Nanobody design against a staphylococcal DUF1542 protein

The target was a DUF1542 domain-containing protein from Staphylococcus, possibly just one domain of it. The site was a helical surface of largely polar and acidic residues, together with the loop at the end of the chain. All structures and effects described here came from comparing computer predictions, and none was measured.

Target sequence: ADTILNEDANHVETTNRASQAEIDGLVTKLQAALIDNQAAIAELDAKAQEKVTAAQQSKKVTQDEVAALVTKINNDKNNAIAEINKQKSAQGVTTEKDNGIAVLEQDVITP

Starting nanobody: QVQLVETGGGLVQPGGSLKLSCAASGSDLDIPSMGWYRQAPGKQRELVATMTDDGRTYSEDSVKGRFTISRDNAKNTVYLQMNSLKPEDTAVYYCNAIILDGYRRAYWGQGTQVTVSS

Folding the sequences together gives this model.
Amino acid sequence: ADTILNEDANHVETTNRASQAEIDGLVTKLQAALIDNQAAIAELDAKAQEKVTAAQQSKKVTQDEVAALVTKINNDKNNAIAEINKQKSAQGVTTEKDNGIAVLEQDVITP
Amino acid sequence: QVQLVETGGGLVQPGGSLKLSCAASGSDLDIPSMGWYRQAPGKQRELVATMTDDGRTYSEDSVKGRFTISRDNAKNTVYLQMNSLKPEDTAVYYCNAIILDGYRRAYWGQGTQVTVSS
Repeated sequence: ADTILNEDANHVETTNRASQAEIDGLVTKLQAALIDNQAAIAELDAKAQEKVTAAQQSKKVTQDEVAALVTKINNDKNNAIAEINKQKSAQGVTTEKDNGIAVLEQDVITP
Repeated sequence: QVQLVETGGGLVQPGGSLKLSCAASGSDLDIPSMGWYRQAPGKQRELVATMTDDGRTYSEDSVKGRFTISRDNAKNTVYLQMNSLKPEDTAVYYCNAIILDGYRRAYWGQGTQVTVSS
């Protein structure tokens, strides 16, 4: 009984142990992808704050126009973060981050 | 699939003029913003000018008074009239469009070389 259970457990556990190595590899990939997302999100947050500050410092537009631009900046940031969080590769994260930065760069005061 | 095609680059003497053109391919595109970036050798790409679909514009300080952006919304086309060109304007110029496709997405052209040779 113990020998049979060990053999069956070893066979199943050997199959699961190969699966464990695969799981460990996936955990490593997920941790790396999470780290990449956090850095990309931080870049978007920094760009959005830069644009919000520029909008708030403008002397050429009304407070309602500033508020509308700030709302647009935050919406564009949040949409870019959502697209980043859909990505399954570091390359996809970088692509969506770069696209989000470009969108934010064009959130400018246009008196 | 959206494609942006730039034309109008070339070699020009200082003080000269060029007009860049960029058309976004497609019909029924919603393009709230079109603009121009440039990238000089060894430098990061920078926004030069942008124009909204309702005609509001932005230009960086170094080109104000010299560069004029315009759009033809019916043709999904943006232009950059570049006057009083200087050697420091030498760069690859990239067309950009912000297109509403569920959310605001950036599309880029291939770039057109502008060289101002003294």

Numbering runs sequentially along each chain, not by an antibody scheme. At the start, the binder's Ser33, Thr50 and Asn96 hydrogen-bonded to target Gln106, while CDR2 lay against the target's terminal loop and CDR3 across its helices. Each round altered the incumbent, the best nanobody so far, and was compared with it.

Round 1 put phenylalanine in place of Asn96, serine in place of Tyr103 and glutamate in place of Arg105, all in CDR3. On the target, Asn96 had hydrogen-bonded to Gln106, Tyr103 had rested on Asn79 and Glu83 and bonded to Glu96, and Arg105 had grazed Val103. The variant ranked far worse and was dropped. No reliable binding pose emerged. Losing two hydrogen-bonding groups and adding negative charge near an acidic surface could each have contributed.

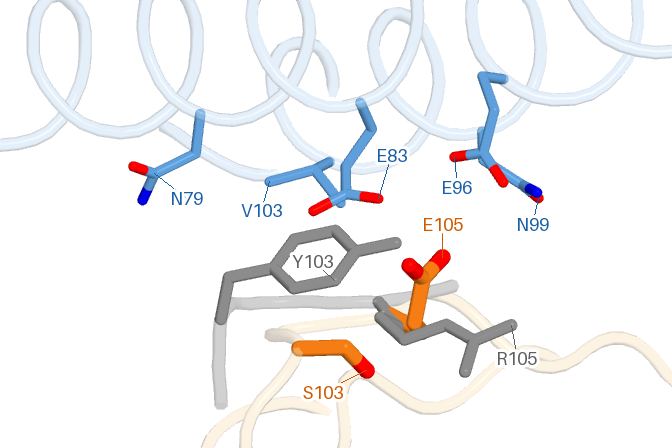
Serine for Tyr103 and glutamate for Arg105, overlaid on the starting pose near target Glu83, Glu96 and Val103, with old side chains gray, new ones orange and target residues blue. These views use one predicted model apiece and draw its polar contacts as dashes; the discussion ignores those that don't recur across predictions.

Round 2 tried lysine in place of Arg56, arginine in place of Tyr103 and isoleucine in place of Arg104. Arg56, in CDR2, had lain on target Thr110. Arg104 had formed a salt bridge with target Asp76 and touched Val103, close to the like-charged Lys72. Predicted affinity was lower, so the starting design stayed. Lys56 kept its contact, Arg103 paired with target Glu83 and Glu96, and Ile104 met target Val103 and made a backbone hydrogen bond with Asn99. The new salt bridges, probably exposed to water, may not have repaid the loss of the Asp76 bridge and of Thr50's bond to target Gln106.

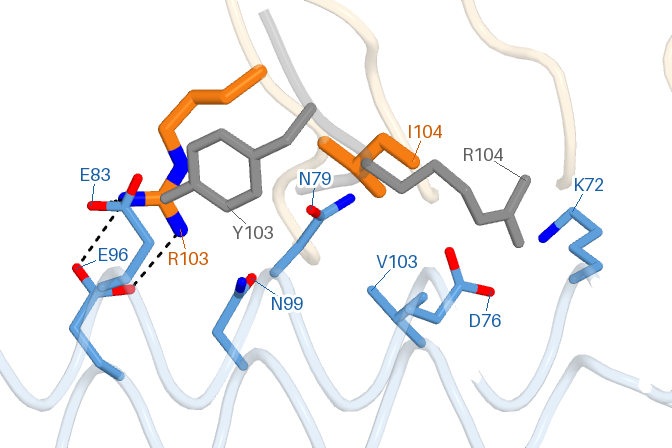
Isoleucine for Arg104 and arginine for Tyr103, with target Asp76, Glu83, Glu96 and Val103.

Round 3 placed phenylalanine in place of Thr52, a CDR2 residue without lasting target contact. The variant outperformed the starting design in silico and became the incumbent. Phe52 packed against target Val108 and Thr110, suggesting that the larger ring reached nonpolar surface that threonine could not. In the framework, Arg45 gained a salt bridge to target Glu105 and Leu47 settled on Gln106, though the binder's Arg104 stopped packing against target Asp76.

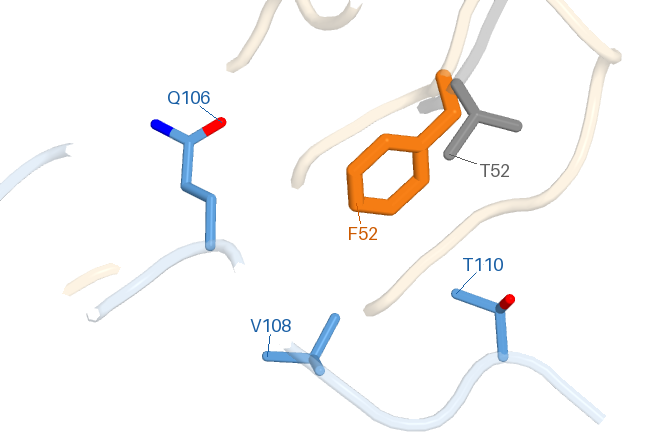
Phenylalanine for Thr52, with target Gln106, Val108 and Thr110.

Round 4 combined histidine in place of Tyr58, tyrosine in place of Leu100 and valine in place of Ala106. Tyr58, in CDR2, had packed on target Val108. In CDR3, Leu100 had lacked a steady partner and Ala106 had made a backbone hydrogen bond with target Asn99. The modelled interaction got stronger, and all three changes were kept.

His58 stayed on target Val108, Tyr100 hydrogen-bonded to target Asp76, and Val106 packed against target Asn99. The pose also shifted. The binder's Tyr37 and Arg45 gave up their bonds to target Glu105 for contacts with Ala102 and the Asp98 backbone, respectively, and Ser33 lost its bond to target Gln106. Tyrosine's hydroxyl suits a carboxylate, but with so much moving, no single change could be credited.

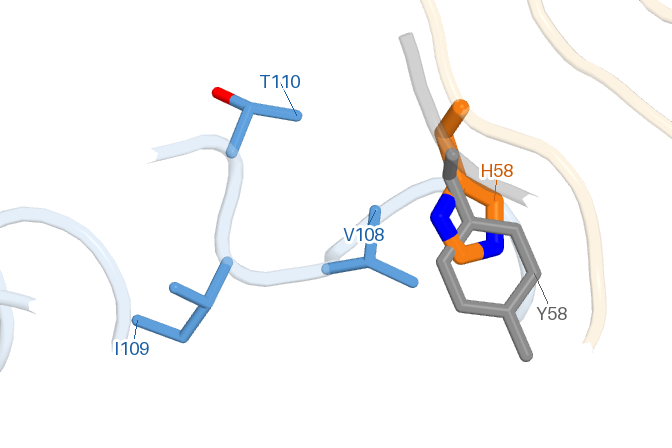
Histidine for Tyr58, with target Val108, Ile109 and Thr110.

Round 5 introduced leucine in place of Ile31, glutamine in place of Tyr103 and valine in place of Arg104. Ile31, in CDR1, had no regular contact. By now Tyr103 only brushed target Lys86, while Arg104 paired with target Glu96 and touched Val103. The ranking was essentially unchanged, and the incumbent stayed. Leu31 and Gln103 found no steady partners, while Val104 kept the contact with target Val103. The salt bridge seemed dispensable, although a regained bond from Ser33 to target Gln106 may have helped offset its loss.

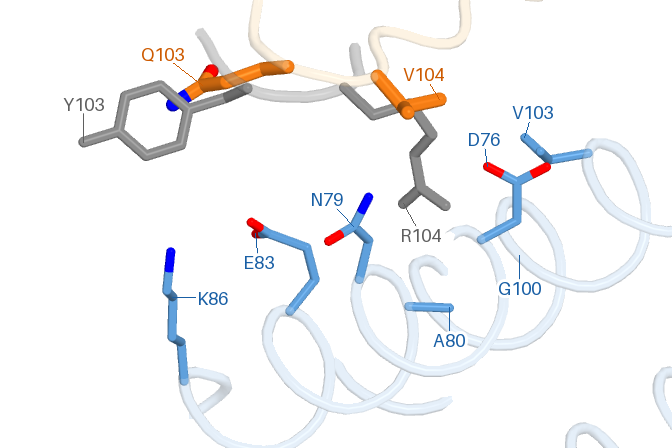
Valine for Arg104 and glutamine for Tyr103, with target Asn79, Glu83, Lys86 and Val103.

Round 6 tested glutamine in place of Tyr103 alone, removing the ring that skimmed target Lys86. The change was computed to be about neutral and was not kept. Gln103 made only glancing contact with target Glu83 and Lys86, so this position apparently contributed little in the shifted pose.

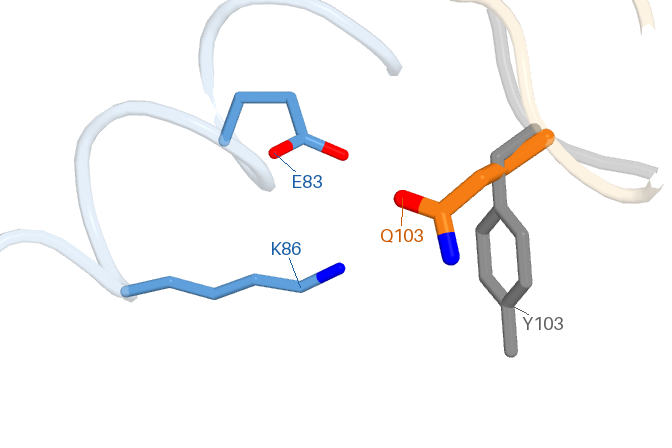
Glutamine for Tyr103, with target Glu83 and Lys86.

Round 7 put arginine in place of Tyr100, the hydrogen-bond partner of target Asp76. Predicted affinity was much lower, and tyrosine stayed. Arg100 made no lasting target contact despite the nearby acid. Target Lys72 may have repelled it, and a flexible chain probably could not hold the position as a rigid ring did.

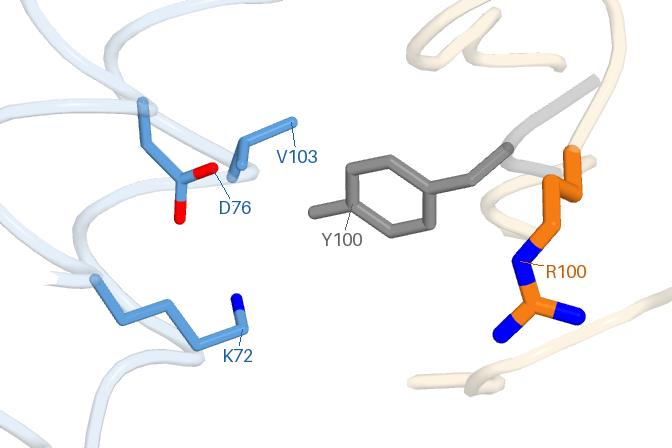
Arginine for Tyr100, with target Lys72, Asp76 and Val103.

Round 8 brought leucine in place of Met34, tyrosine in place of Ile98 and phenylalanine in place of Tyr103. Met34, in CDR1, had grazed target Gln106, Ile98 in CDR3 had packed on target Val103, and Tyr103 had brushed target Lys86. The design underperformed by a wide margin in silico and was discarded. The complex could not be placed with confidence. Since position 103 had tolerated glutamine, crowding by Tyr98 or a disturbed nanobody core at position 34 seemed likelier causes.

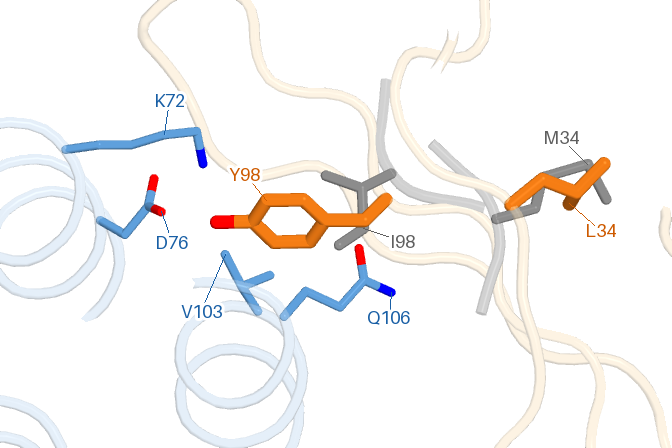
Tyrosine for Ile98 and leucine for Met34, overlaid on the incumbent's pose near target Val103 and Gln106.

Round 9 used leucine in place of Thr50, isoleucine in place of His58 and tryptophan in place of Tyr100. These had contacted target Gln106, Val108 and Asp76, respectively. The modelled interaction got far weaker, and the incumbent held. With no dependable pose, the cause was uncertain, but a larger side chain beside target Gln106, a lost ring on Val108 and a missing hydroxyl for Asp76 were all plausible costs.

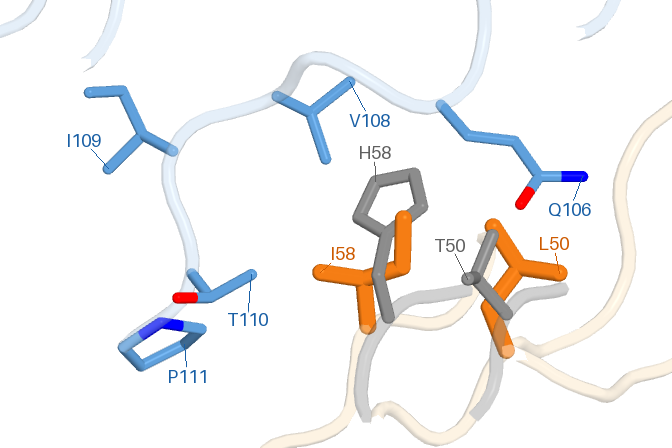
Isoleucine for His58 and leucine for Thr50, with target Gln106, Val108 and Thr110.

Round 10 set leucine in place of Gly35, asparagine in place of Arg56 and tryptophan in place of Tyr103. Gly35, in CDR1, had sat just within reach of target Gln106, Arg56 had bonded to and lain along target Thr110, and Tyr103 had skimmed target Lys86. The combination was computed to be strongly unfavorable and was set aside. Its docking was unresolved. Leucine may have filled space that target Gln106 needed, and asparagine may have been too short to reach Thr110.

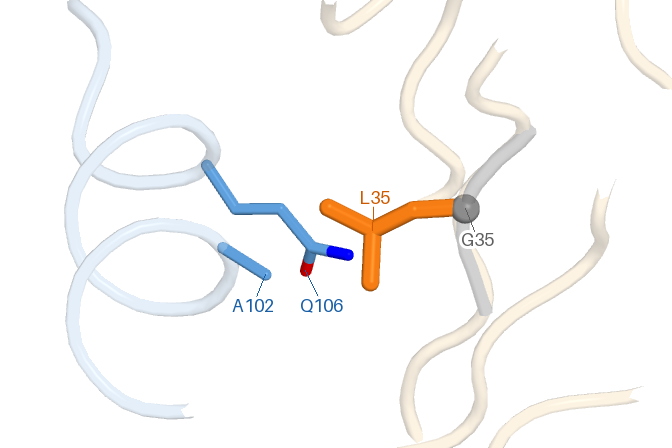
Leucine for Gly35, overlaid on the incumbent's pose near target Ala102 and Gln106.

Round 11 tried aspartate in place of Arg104, which had paired with target Glu96 and touched Val103. This ranked far worse and was not kept. No credible pose remained. Valine had been tolerated here in round 5, so the problem was probably less the lost salt bridge than a negative charge placed among target Asp76, Glu83 and Glu96.

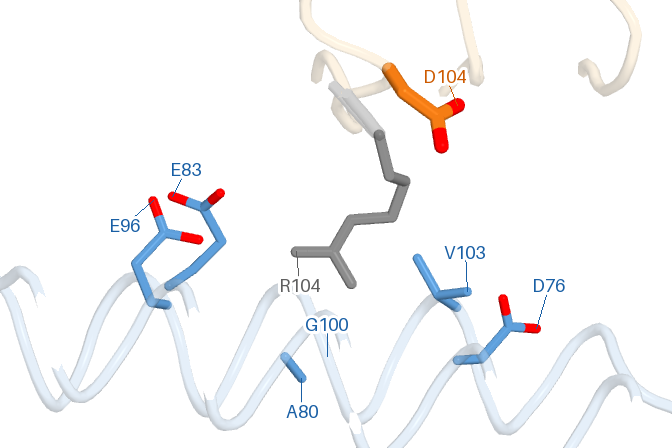
Aspartate for Arg104, overlaid on the incumbent's pose near target Asp76, Glu83, Glu96 and Val103.

Round 12 joined asparagine in place of Pro32, a CDR1 residue with no steady contact, to glutamine in place of Tyr103 and valine in place of Arg104. The latter two had still grazed target Lys86 and engaged Glu96 and Val103, respectively. Predicted affinity was higher, and this became the incumbent.

Val104 packed on target Asn79 and Val103, while Gln103 just brushed Glu83. The binder's Ser33 regained its bond to target Gln106, Arg56 bonded to the target's Thr110 backbone, and Tyr100 packed on target Asp76. Asn32 itself found no partner, yet the design differed from round 5 only at positions 31 and 32. Removing proline may have let CDR1 settle differently, but the contacts did not establish this.

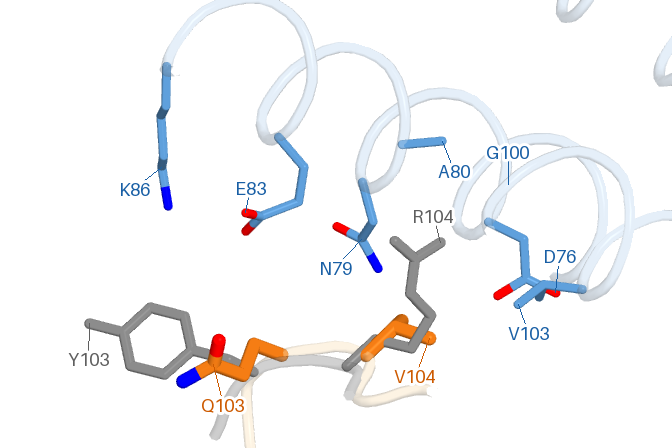
Valine for Arg104 and glutamine for Tyr103, with target Asp76, Asn79, Glu83 and Val103.

Round 13 put glutamine in place of Val106, which had rested against target Asn99. The variant underperformed heavily in silico, so valine stayed. The prediction gave no trustworthy arrangement of the two chains. Alanine and valine had both been accommodated, suggesting that a longer, polar side chain fitted poorly against this helix.

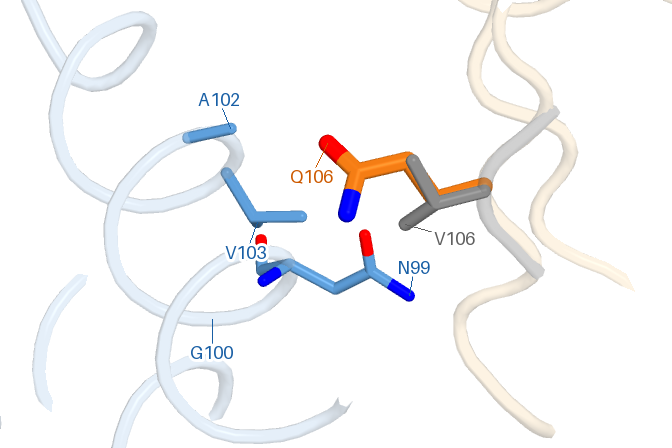
Glutamine for Val106, overlaid on the incumbent's pose near target Asn99, Ala102 and Val103.

Round 14 tested asparagine in place of Thr50, leucine in place of Arg56 and glutamate in place of Val104. On the target, these had contacted Gln106, Thr110, and the Asn79 and Val103 pair, respectively. Predicted affinity fell sharply, and the changes were dropped. The pose was uncertain. Glutamate plausibly repeated the charge problem of round 11, and leucine's side chain could not hydrogen-bond to the target's Thr110 backbone.

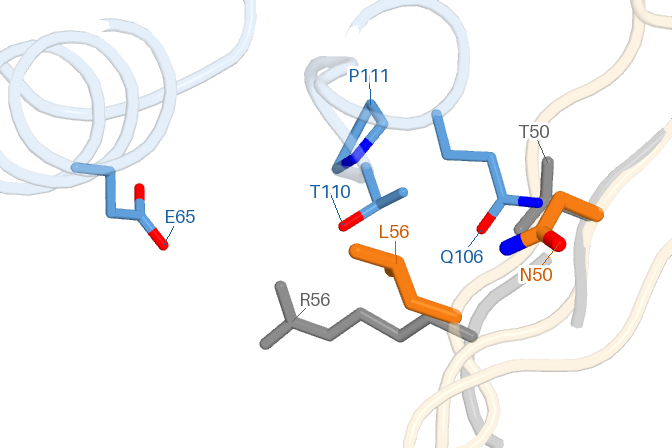
Leucine for Arg56 and asparagine for Thr50, overlaid on the incumbent's pose near target Gln106, Thr110 and Pro111.

Round 15 introduced arginine in place of Thr57, phenylalanine in place of His58 and tyrosine in place of Val104. Thr57, in CDR2, had lightly touched target Thr110, His58 had covered target Val108, and Val104 had sat against target Asn79 and Val103. The design ranked much worse and was discarded. It had no well-defined pose. Tyrosine had worked at position 58 earlier, which cast more suspicion on the added bulk at 57 or 104.

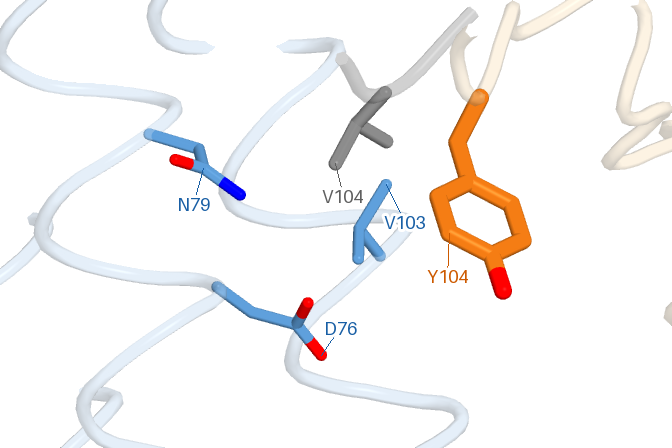
Tyrosine for Val104, overlaid on the incumbent's pose near target Asp76, Asn79 and Val103.

Round 16 used tyrosine in place of Phe52, glutamine in place of Asn96 and valine in place of Ile98. On the target, Phe52 had covered Val108 and Thr110, Asn96 had bonded to Gln106, and Ile98 had packed on Val103 and Gln106. The set was computed to be highly unfavorable, and the incumbent remained. No convincing complex formed. Each change was conservative, but two altered side-chain lengths around target Gln106, which may demand a precise fit.

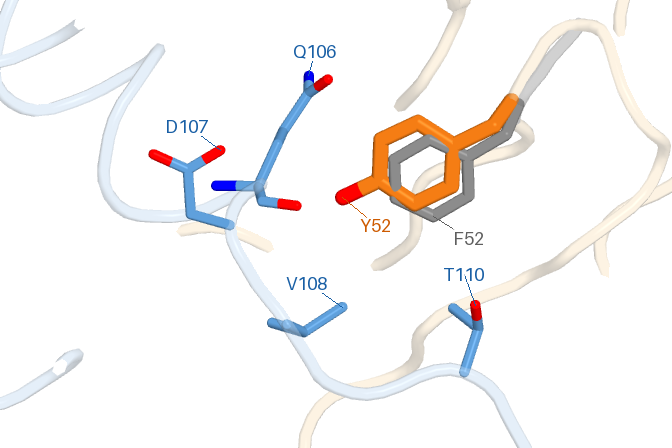
Tyrosine for Phe52, overlaid on the incumbent's pose near target Gln106, Val108 and Thr110.

Round 17 placed glutamine in place of Tyr100, tyrosine in place of Gln103 and methionine in place of Val104. Tyr100 had both bonded to and packed against target Lys72 and Asp76, Gln103 had grazed target Glu83, and Val104 had touched target Asn79 and Val103. The modelled interaction was much weaker, and the variant was not kept. Its placement was unreliable. Losing Tyr100 was the likeliest cause given round 7, though it was not isolated here.

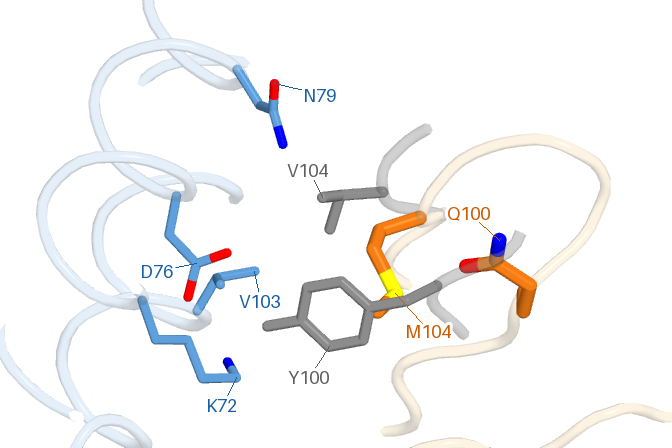
Methionine for Val104 and glutamine for Tyr100, with target Lys72, Asp76, Asn79 and Val103.

The best design overall came from round 12. It carried Asn32, Phe52, His58, Tyr100, Gln103, Val104 and Val106, had a confidently predicted interface, and ranked far better than the start.

Final nanobody: QVQLVETGGGLVQPGGSLKLSCAASGSDLDINSMGWYRQAPGKQRELVATMFDDGRTHSEDSVKGRFTISRDNAKNTVYLQMNSLKPEDTAVYYCNAIIYDGQVRVYWGQGTQVTVSS

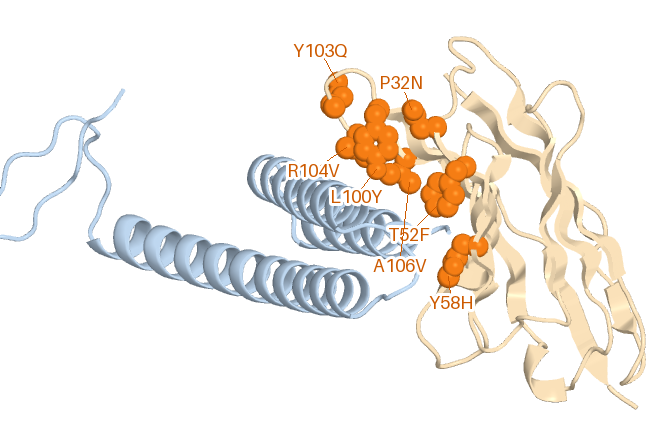
The whole final complex, with the target pale blue, the binder pale orange and side chains that differ from the start as orange spheres.

The predictions favored a close fit around target Gln106, with hydrogen bonds from the binder's Ser33, Tyr37 and Asn96 and packing from Leu47, Thr50 and Ile98. At the target's Val108 and Thr110, they favored phenylalanine at binder position 52, supported by a ring at 58 and arginine at 56. Along the helices, they favored tyrosine at binder position 100 for target Lys72 and Asp76, and compact nonpolar residues at 104 and 106 for target Asn79, Val103 and Asn99. The framework also took part, with Arg45 on the target's Asp98 backbone and Trp108 on its Asn99 and Ala102. Binder position 103 mattered little once the pose had shifted.

The clearest things to avoid, each computed from a single change, were arginine at binder position 100, aspartate at 104 and glutamine at 106. Reshaping the residues around target Gln106 also looked risky, though it was tested only in combinations. Despite the site's acidity, the predictions favored snug packing and well-placed hydrogen bonds over added salt bridges.